Nanobody designs against Enterobacteriaceae excisionase

The starting design is a nanobody (VHH) that meets excisionase, a small DNA-binding protein from Enterobacteriaceae, with all three CDR loops and part of its framework. The structures and the effects on binding described here are all computational predictions, and none has been measured.

Target sequence: MSNELELMKTRDICEQLCITPRTLDRYRKRKKSENPFPDPDCSYMGGPNKWLKSRVIEWQQKRNASGKPACQWPI

Starting nanobody: QVQLVQSGGGLVQAGGSLRLSCAASVRDSSTLDLGWYRQAPGKQRELVADIGSDGSIDYADSGKGRFTISRDNAKNTVYLQMNRLKPEDTAVYYCHADDVKYGGNEAWGQGTQVTVSS

Backbone model:
């Protein structure tokens, strides 16, 4: 079974990107032309937002196409 | 591609202060998200402070209340003022830029060692 269906919560994403939730929120609010962090793939009223790990990785790869990642993704 | 050139850093006794500087090689840095990360030996790189192109500021808990990030868009430079330094702040500090205007293209500075002795 592929790990591409794995879901990540805000905490998981912040640990992977080495950032805070406030910085993630800023990335989500970027204009469409500015590579915004994607909207959640799963959002339940009263529950945490969740993202497919594959979409988080795709966002990181697009960002990293112009430079090397500073965190351990994938160092 | 933005290039970042760091200055500052060095050895300081606990309780002391340092100011780190990072100049971006651009005509207009106002569209950049700028920030500081650090990496201690054997540890994962972590955000220290971030200042968005919209002026929003974010601090990691480890330096909150002791560290101040600022930017000078006329000089295309971001600063990190670090006060009341602790041995736990010992790390290589990296300047970071993310060019939000062009789809989130990021750049990193060369790193500068900060060593805090007791």
């Amino acid at each position: 079974m592929s790990n591409e269906l794995e879901l990540m919560k805000t905490r998981d994403i912040c640990e992977q990107l080495c950032i805070t939730p406030r910085t993630l929120d800023r990335y989500r609010k970027r204009k469409k032309s500015e590579n915004p962090f994607p909207d959640p793939d799963c959002s339940y009223m009263g529950g945490p937002n969740k993202w497919l790990k594959s979409r988080v990785i795709e966002w990181q790869q697009k960002r990293n196409a112009s430079g090397k990642p500073a965190c351990q993704w994938p160092i | 591609q933005v290039q970042l050139v760091q200055s500052g850093g060095g050895l300081v006794q606990a309780g002391g202060s340092l100011r780190l500087s990072c100049a971006a090689s651009v005509r207009d840095s106002s569209t950049l998200d700028l920030g500081w990360y650090r990496q201690a030996p054997g540890k994962q790189r972590e955000l220290v402070a971030d200042i968005g192109s919209d002026g929003s500021i974010d601090y990691a808990d480890s330096g909150k209340g002791r560290f101040t990030i600022s930017r000078d868009n006329a000089k295309n430079t971001v600063y990190l003022q670090m006060n009341r330094l602790k041995p736990e702040d010992t790390a290589v500090y990296y300047c970071h830029a993310d060019d939000v205007k062009y789809g989130g293209n990021e750049a990193w500075g060369q790193g500068t060692q900060v060593t805090v002795s007791s």

Residues are numbered sequentially along each chain, without an antibody numbering scheme. The nanobody's Asp33 (CDR1) forms salt bridges with target Arg26 and Arg30. In CDR2, Asp50 pairs with target Arg26, and Asp58 hydrogen-bonds to target Thr20 and Thr23. In CDR3, Asp98 bridges target Arg30 and Arg63, while Glu106 also pairs with Arg63. Framework residues Arg45 and Leu47 rest on target Ala70 and Ile19, respectively.

Every edit is in the nanobody. Each mutant is made from, and compared with, the best design so far, called the parent.

Mutant 1. With p.Asp33Glu/p.Gly52Leu/p.Glu106Leu, the modelled interface deteriorates. Glu33 keeps the charge that pairs with target Arg26 and Arg30, but Leu106 cannot replace the salt bridge to target Arg63. Leu52 adds bulk where a CDR2 glycine only grazes target Arg26. The mutant has no reliable pose, so lost charge and crowding are only possible explanations.

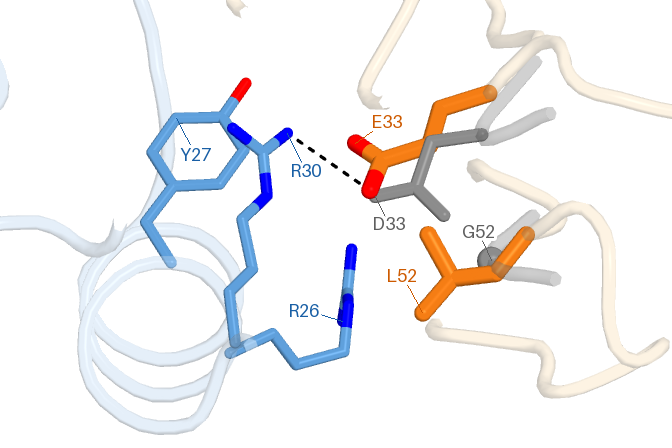
Edits p.Asp33Glu/p.Gly52Leu near target Arg26, Tyr27 and Arg30, with old side chains gray, new ones orange and target residues blue. In every panel, a dashed line is a polar contact in that particular model; the text goes by what most predictions agree on, which may be fewer bonds.

Mutant 2. The modelled interface deteriorates with p.Asp33Glu/p.Asp98Gly, and the nanobody cannot be placed with confidence. Glycine removes the carboxylate that links target Arg30 and Arg63 and makes CDR3 more flexible. This seems a more drastic change than lengthening the acid at 33, though the two are not separated.

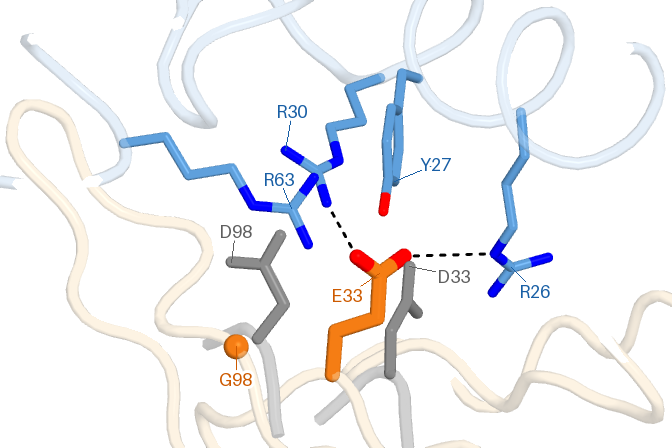
Edits p.Asp33Glu/p.Asp98Gly beside target Arg26, Arg30 and Arg63.

Mutant 3. Three CDR3 edits, p.Asp98Tyr/p.Gly103Pro/p.Asn105Arg, make the modelled interface deteriorate. In the parent, Asp98 holds two salt bridges, the Gly103 backbone bonds to target Ser33 and Asn35, and Asn105 brushes target Arg63. The mutant loses an acid, stiffens the loop and puts a positive charge near that arginine. Its pose is too uncertain to show which change matters.

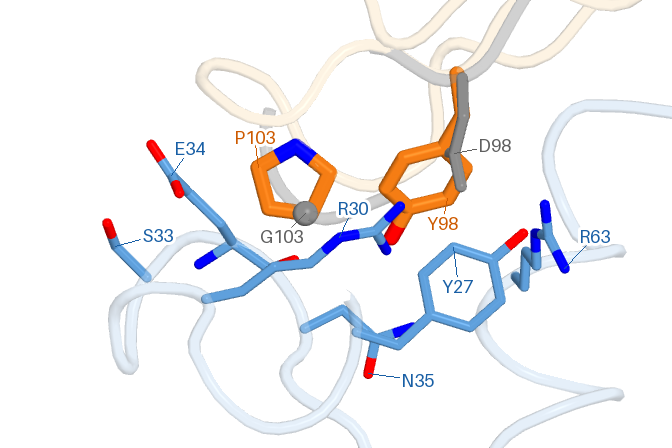
Edits p.Asp98Tyr/p.Gly103Pro overlaid on the parent's pose, with target Arg30, Ser33, Asn35 and Arg63.

Mutant 4. Under p.Gly52Arg/p.Gly103Pro, the modelled interface deteriorates and no dependable pose emerges. Arg52 brings a long, positive side chain near target Arg26, which may crowd or repel it. Pro103 alters the backbone that bonds to target Ser33 and Asn35, but its share in the result is unknown.

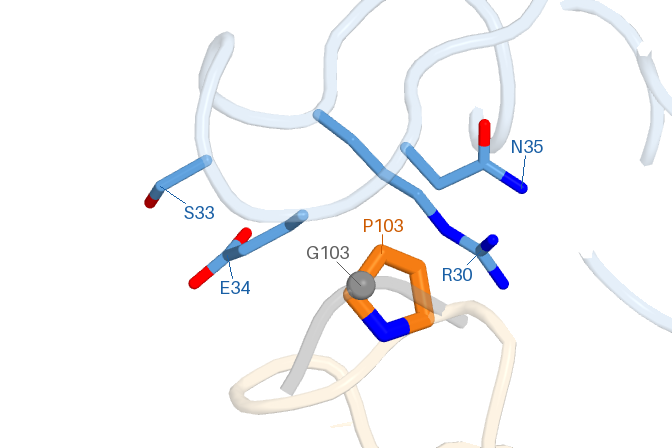
Edit p.Gly103Pro superposed on the parent's pose, near target Ser33, Glu34 and Asn35.

Mutant 5. The edits p.Ser56Asp/p.Asp58Tyr/p.Gly104Gln cause the modelled interface to deteriorate. Asp58 normally bonds to target Thr20 and Thr23 and lies against Arg22, a spot that may be too tight for tyrosine. Gln104 adds a side chain where CDR3 skims target Arg30, Glu34, Asn35 and Arg63. An acid at 56 should suit the nearby target Arg26, but the placement is too doubtful to tell.

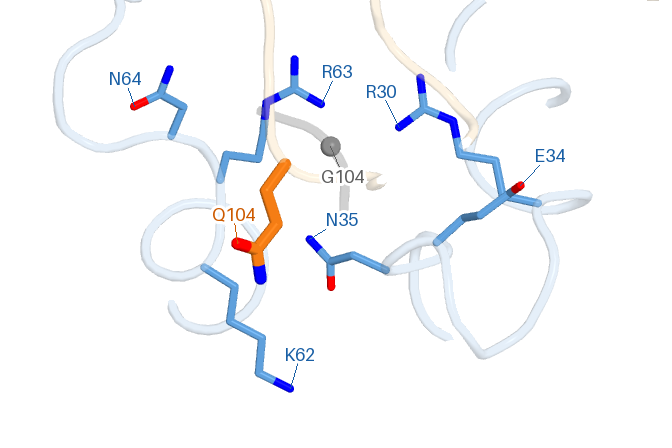
Edit p.Gly104Gln among target Arg30, Glu34, Asn35 and Arg63.

Mutant 6. For p.Ser56Tyr/p.Asp58Tyr, the modelled interface deteriorates, leaving the binding mode unresolved. Two aromatic rings replace short CDR2 side chains, one lightly touching target Arg26 and the other bonded to target Thr20 and Thr23. Excess bulk against this part of the target is a plausible cause.

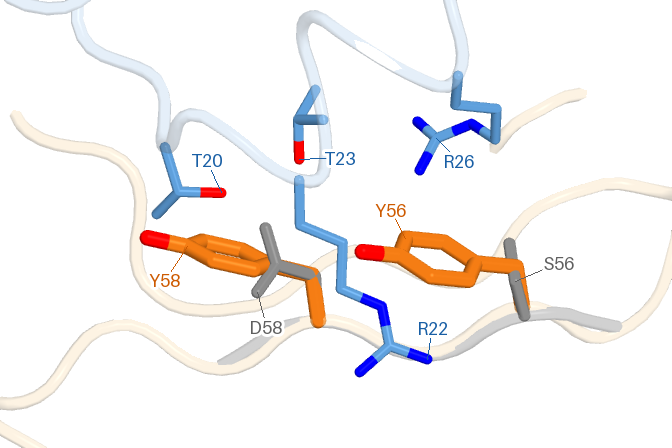
Edits p.Ser56Tyr/p.Asp58Tyr laid onto the parent's pose, with target Thr20, Arg22, Thr23 and Arg26.

Mutant 7. The modelled interface deteriorates on introducing p.Asp58Glu/p.Val100Ile. Each edit adds just one carbon, yet no trustworthy pose remains. Glu58 may overshoot the hydrogen bonds to target Thr20 and Thr23, or Ile100 may fit less well than valine against target Arg30 and Glu34.

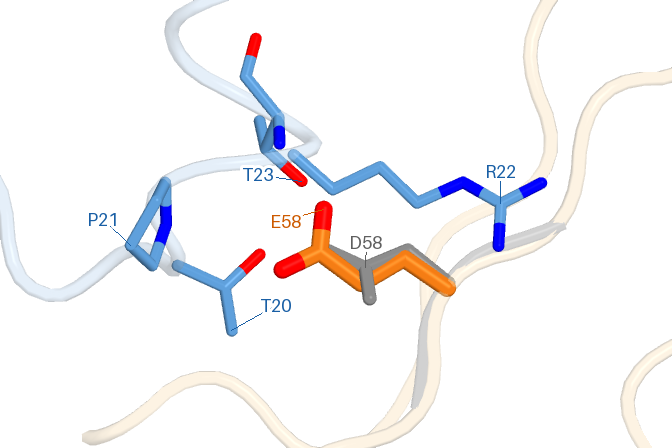
Edit p.Asp58Glu overlaid on the parent's pose, beside target Thr20, Arg22 and Thr23.

Mutant 8. With p.Asp33Glu/p.Ser56Asp/p.Asp58Ser, the modelled interface improves. Where Ser56 hardly reaches the target, Asp56 forms salt bridges with target Arg22 and Arg26, plus a backbone hydrogen bond to Arg26. Ser58 keeps the bonds to both target threonines, suggesting that this position needs a short polar group more than a charge. Glu33 retains both its salt bridges, and the nanobody's Asp50 gains packing on target Thr23. No edit is isolated, and all three pass into the new parent.

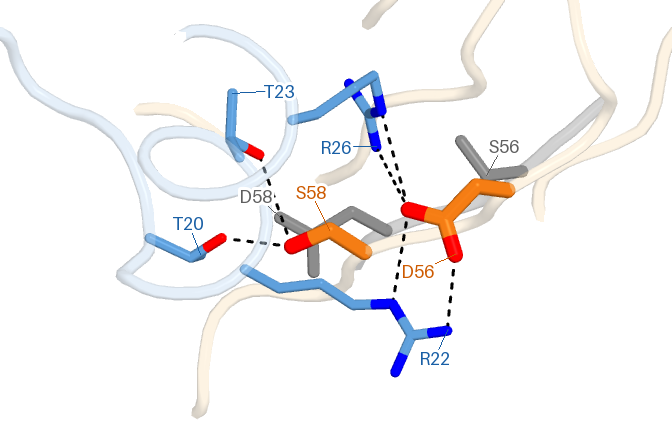
Edits p.Ser56Asp/p.Asp58Ser facing target Thr20, Arg22, Thr23 and Arg26.

Mutant 9. The pair p.Ile57Tyr/p.Asp98Tyr makes the modelled interface deteriorate sharply, with no credible pose. Ile57 in CDR2 bonds to target Arg22 through its backbone, so a ring there could act indirectly by shifting the loop. Tyr98 gives up the salt bridges to target Arg30 and Arg63. Either edit could contribute.

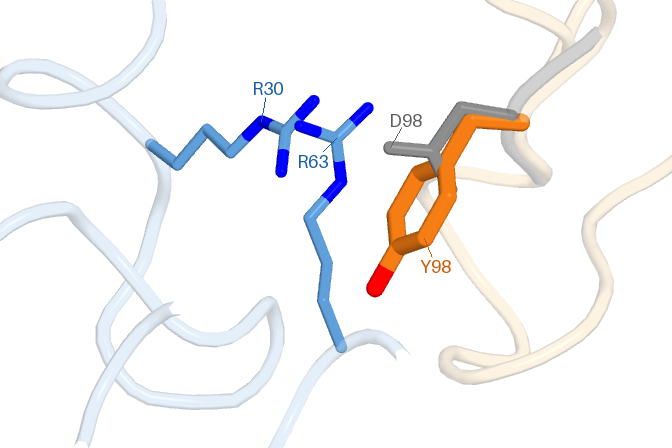
Edit p.Asp98Tyr placed on the parent's pose, with target Arg30 and Arg63.

Mutant 10. The modelled interface improves with p.Thr31Ile/p.Gly103Pro. In CDR1, Thr31 has no lasting target contact, and Ile31 only just reaches target Glu34. Pro103 trades glycine's backbone bond with target Ser33 for packing against Asn35. The nanobody's Gly104 gains a backbone bond with target Lys62, and framework Gln44 settles against target Cys71. Proline may hold CDR3 in a useful shape here, though mutants 3 and 4 show that it does not guarantee a gain. Both edits are kept.

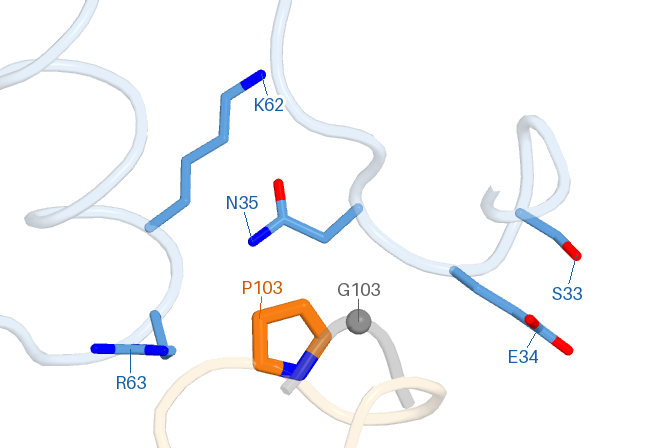
Edit p.Gly103Pro near target Ser33, Asn35 and Lys62.

Mutant 11. When p.Ile57Tyr/p.Asp98Tyr is made in this new parent, the modelled interface deteriorates severely. Ile57 still has its backbone bond to target Arg22, and Asp98 now lies against target Arg63 as well as bridging it to Arg30. The double tyrosine again leaves the pose uncertain, so the edits at 31 and 103 do not accommodate it.

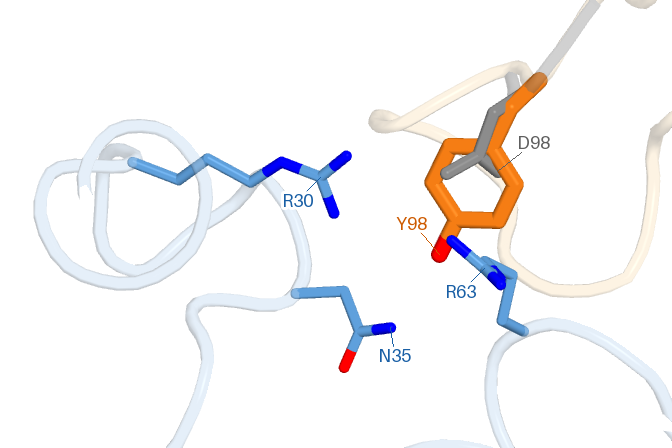
Edit p.Asp98Tyr superposed on the parent's pose, near target Arg30, Asn35 and Arg63.

Mutant 12. With p.Asp54Asn/p.Ile57Tyr/p.Asp98Tyr, the modelled interface deteriorates by a wide margin. Asp54 in CDR2 makes no persistent contact, so neutralizing it removes no direct bond to the target. It does not offset the two tyrosines, and the nanobody remains without a dependable position.

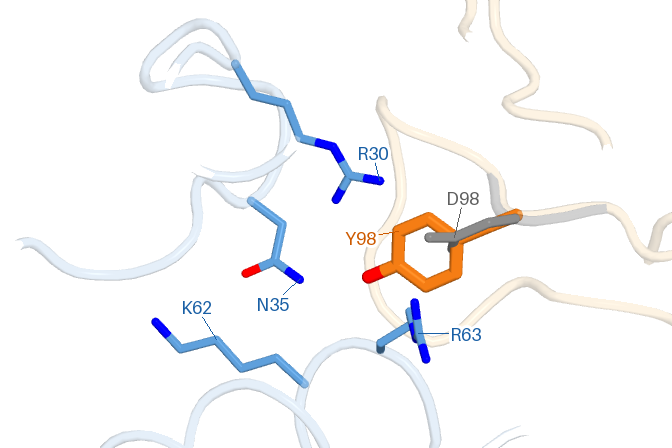
Edit p.Asp98Tyr overlaid on the parent's pose, with target Arg30, Lys62 and Arg63.

Mutant 13. The modelled interface deteriorates greatly under p.Ser58Arg/p.Pro103Tyr, and the pose is unresolved. Ser58 bonds to target Thr20 and sits against Arg22, where another arginine would probably be both too long and repelled. Tyr103 also replaces the rigid proline that rests on target Asn35.

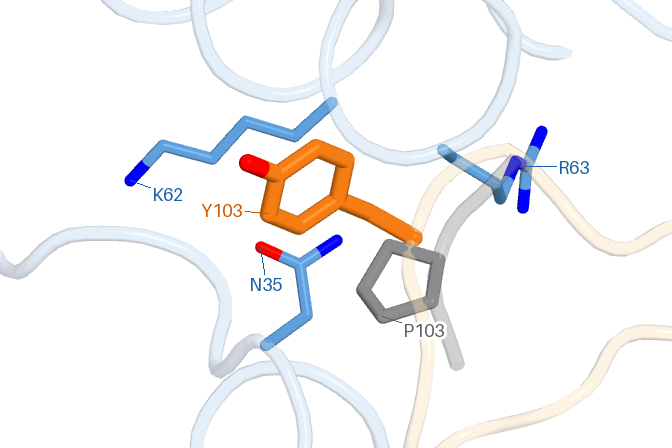
Edit p.Pro103Tyr laid onto the parent's pose, beside target Asn35, Lys62 and Arg63.

Mutant 14. The edits p.Asp50Ser/p.Asp98Glu make the modelled interface deteriorate markedly. Asp50 bonds to and packs against target Thr23 while pairing with Arg26, and serine cannot supply that salt bridge. Glu98 keeps its charge but changes its reach toward target Arg30 and Arg63. Without a reliable pose, the two effects cannot be told apart.

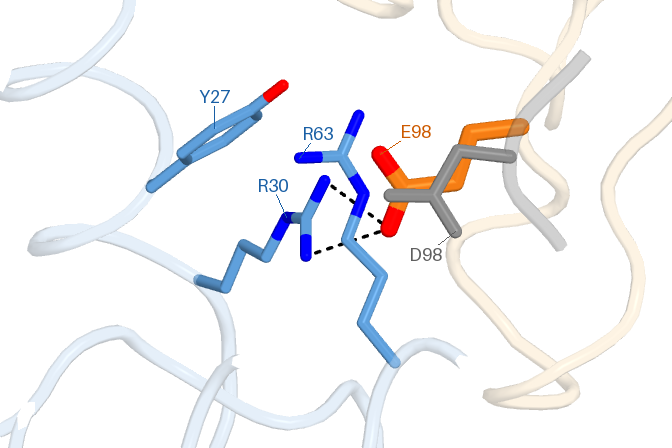
Edit p.Asp98Glu with target Tyr27, Arg30 and Arg63.

Mutant 15. For p.Gly52Phe/p.Glu106Ile, the modelled interface deteriorates. Phe52 packs against target Thr23 and Arg26, while Ile106 exchanges a hydrogen bond to target Asn64 for packing on Arg63 and Trp73. The nanobody's Leu32 gains contact with target Arg30 and Glu34, and Glu33 bonds to target Tyr27. However, Glu33 and Asp50 both lose their salt bridges to target Arg26, and Asp50 no longer packs on Thr23. The ring at 52 may be displacing these interactions, at a cost the new packing does not repay.

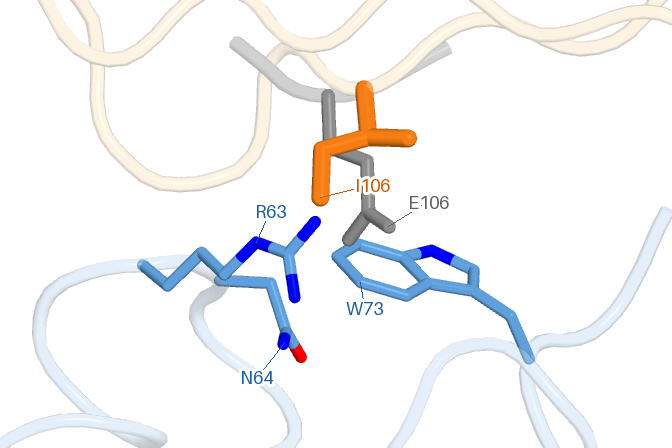
Edit p.Glu106Ile near target Arg63, Asn64 and Trp73.

Mutant 16. With p.Asp98Tyr alone, the modelled interface deteriorates sharply. This edit is therefore enough to unsettle the pose of this parent. The natural inference is that, in this sequence, nothing makes up for the lost salt bridges to target Arg30 and Arg63.

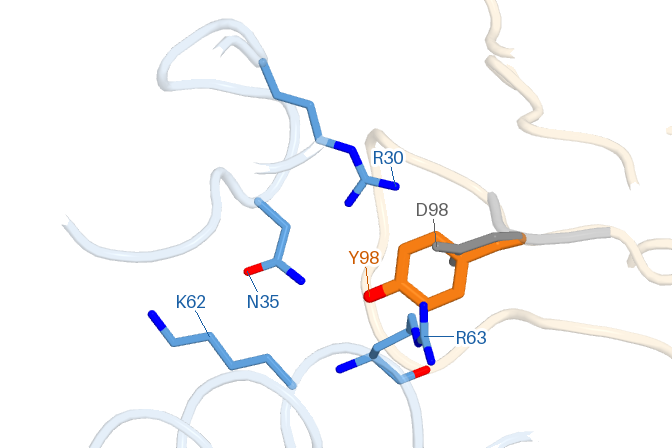
Edit p.Asp98Tyr placed on the parent's pose, among target Arg30, Asn35, Lys62 and Arg63.

Mutant 17. With p.Asp28Ile/p.Asp98Tyr, the modelled interface improves. Tyr98 lies against target Arg63 without the former salt bridges. The nanobody's Glu33 leaves target Arg26, bonds to Tyr27 and packs on Arg30, while Leu32 meets target Glu34. Two other contacts go: framework Tyr37 with the backbone of target Cys18, and Val100 with target Arg30. The only difference from mutant 16 is Ile28 in CDR1, yet neither it nor Asp28 holds a steady target contact. The contacts do not explain this rescue, though a change in CDR1 shape is conceivable. Both edits are carried forward.

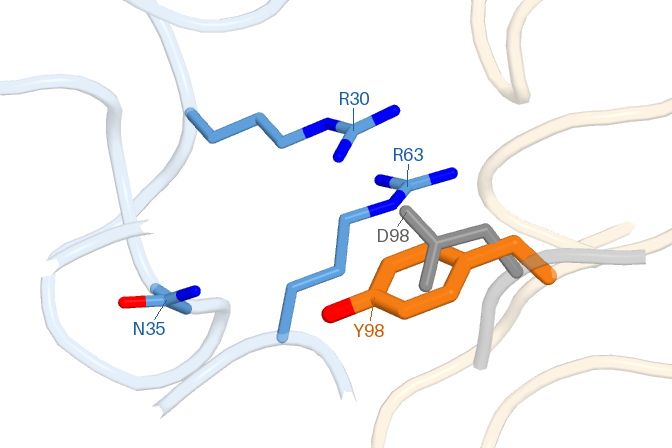
Edit p.Asp98Tyr beside target Arg30, Asn35 and Arg63.

Mutant 18. The single edit p.Asn105Gly makes the modelled interface improve. Asn105 bonds to the backbone of target Arg63, whereas Gly105 has no sustained contact. Elsewhere, framework Arg45 gains hydrogen bonds to the backbones of target Ala70 and Trp73, and Leu32 packs on target Arg30. Glycine's flexibility may let the nanobody seat better overall at the price of one local bond. This mutant becomes the parent.

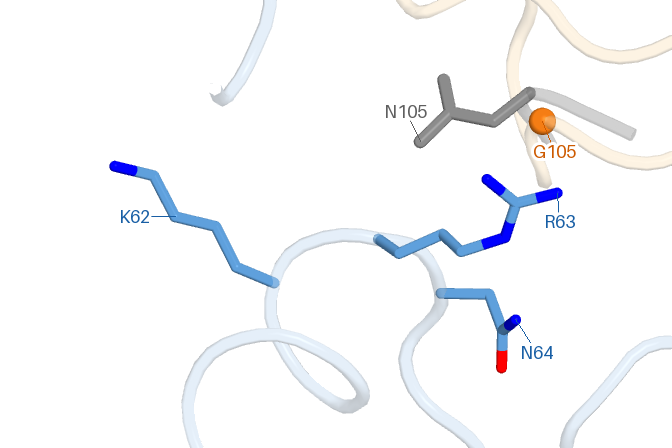
Edit p.Asn105Gly near target Lys62, Arg63 and Asn64.

Mutant 19. Under p.Leu32Phe/p.Ile51Leu/p.Tyr59Phe, the modelled interface deteriorates steeply and no convincing pose is found. Leu32 fits against target Arg30 and Glu34, where a ring may be too large. In CDR2, Ile51 and Tyr59 make only glancing contact with target Arg26 and Thr20, respectively, so their replacements might act through the nanobody's own packing.

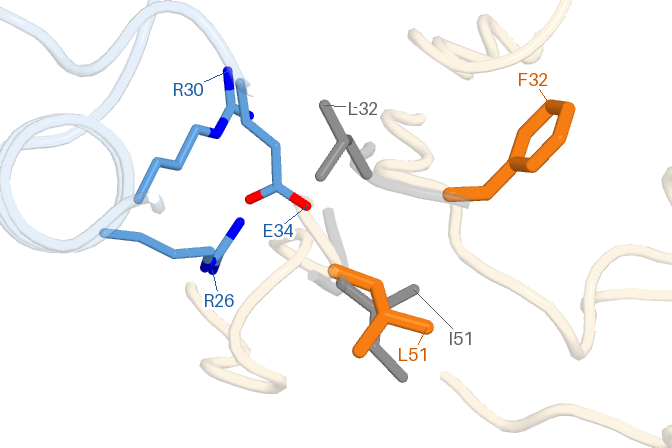
Edits p.Leu32Phe/p.Ile51Leu overlaid on the parent's pose, with target Arg26, Arg30 and Glu34.

The best design overall is mutant 18, which carries p.Asp28Ile/p.Thr31Ile/p.Asp33Glu/p.Ser56Asp/p.Asp58Ser/p.Asp98Tyr/p.Gly103Pro/p.Asn105Gly. Its modelled interface is confidently predicted and much improved over the starting design.

Final nanobody: QVQLVQSGGGLVQAGGSLRLSCAASVRISSILELGWYRQAPGKQRELVADIGSDGDISYADSGKGRFTISRDNAKNTVYLQMNRLKPEDTAVYYCHAYDVKYPGGEAWGQGTQVTVSS

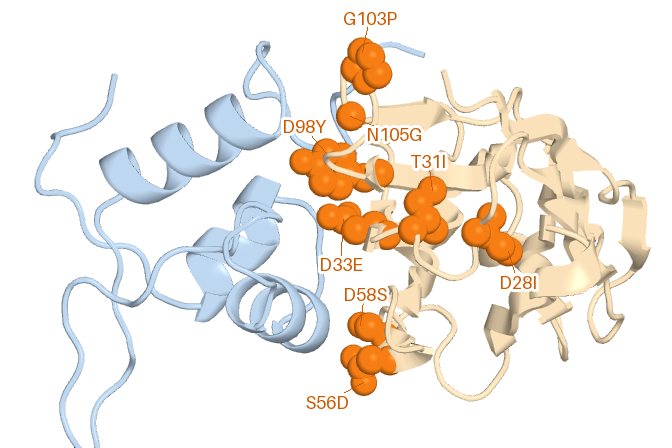
The whole final complex, with the target pale blue, the nanobody pale orange and side chains that differ from the start as orange spheres.

The predictions favor acids placed to meet the target's arginines. Nanobody Asp50 and Asp56 pair with target Arg26, and Asp56 also with Arg22. Glu33 bridges target Arg30 and Arg63, and Glu106 pairs with Arg63. Position 58 appears to need a short polar side chain, such as serine, for target Thr20 and Thr23.

Packing completes the favored interface. Nanobody Leu32 and Val100 meet target Glu34, and Leu47 covers target Ile19. Framework residues Tyr37, Gln44, Arg45, Tyr94 and Trp108 hold the target's tail at Ala70, Cys71, Trp73 and Ile75. In CDR3, the predictions favor glycine at 105 and accept proline at 103, while tyrosine at 98 helps only in combination with Ile28.

They argue against bulk at 52, long or aromatic side chains at 58, and exchanging the acids at 50 or 106 for neutral residues, although each of these is seen only alongside other edits.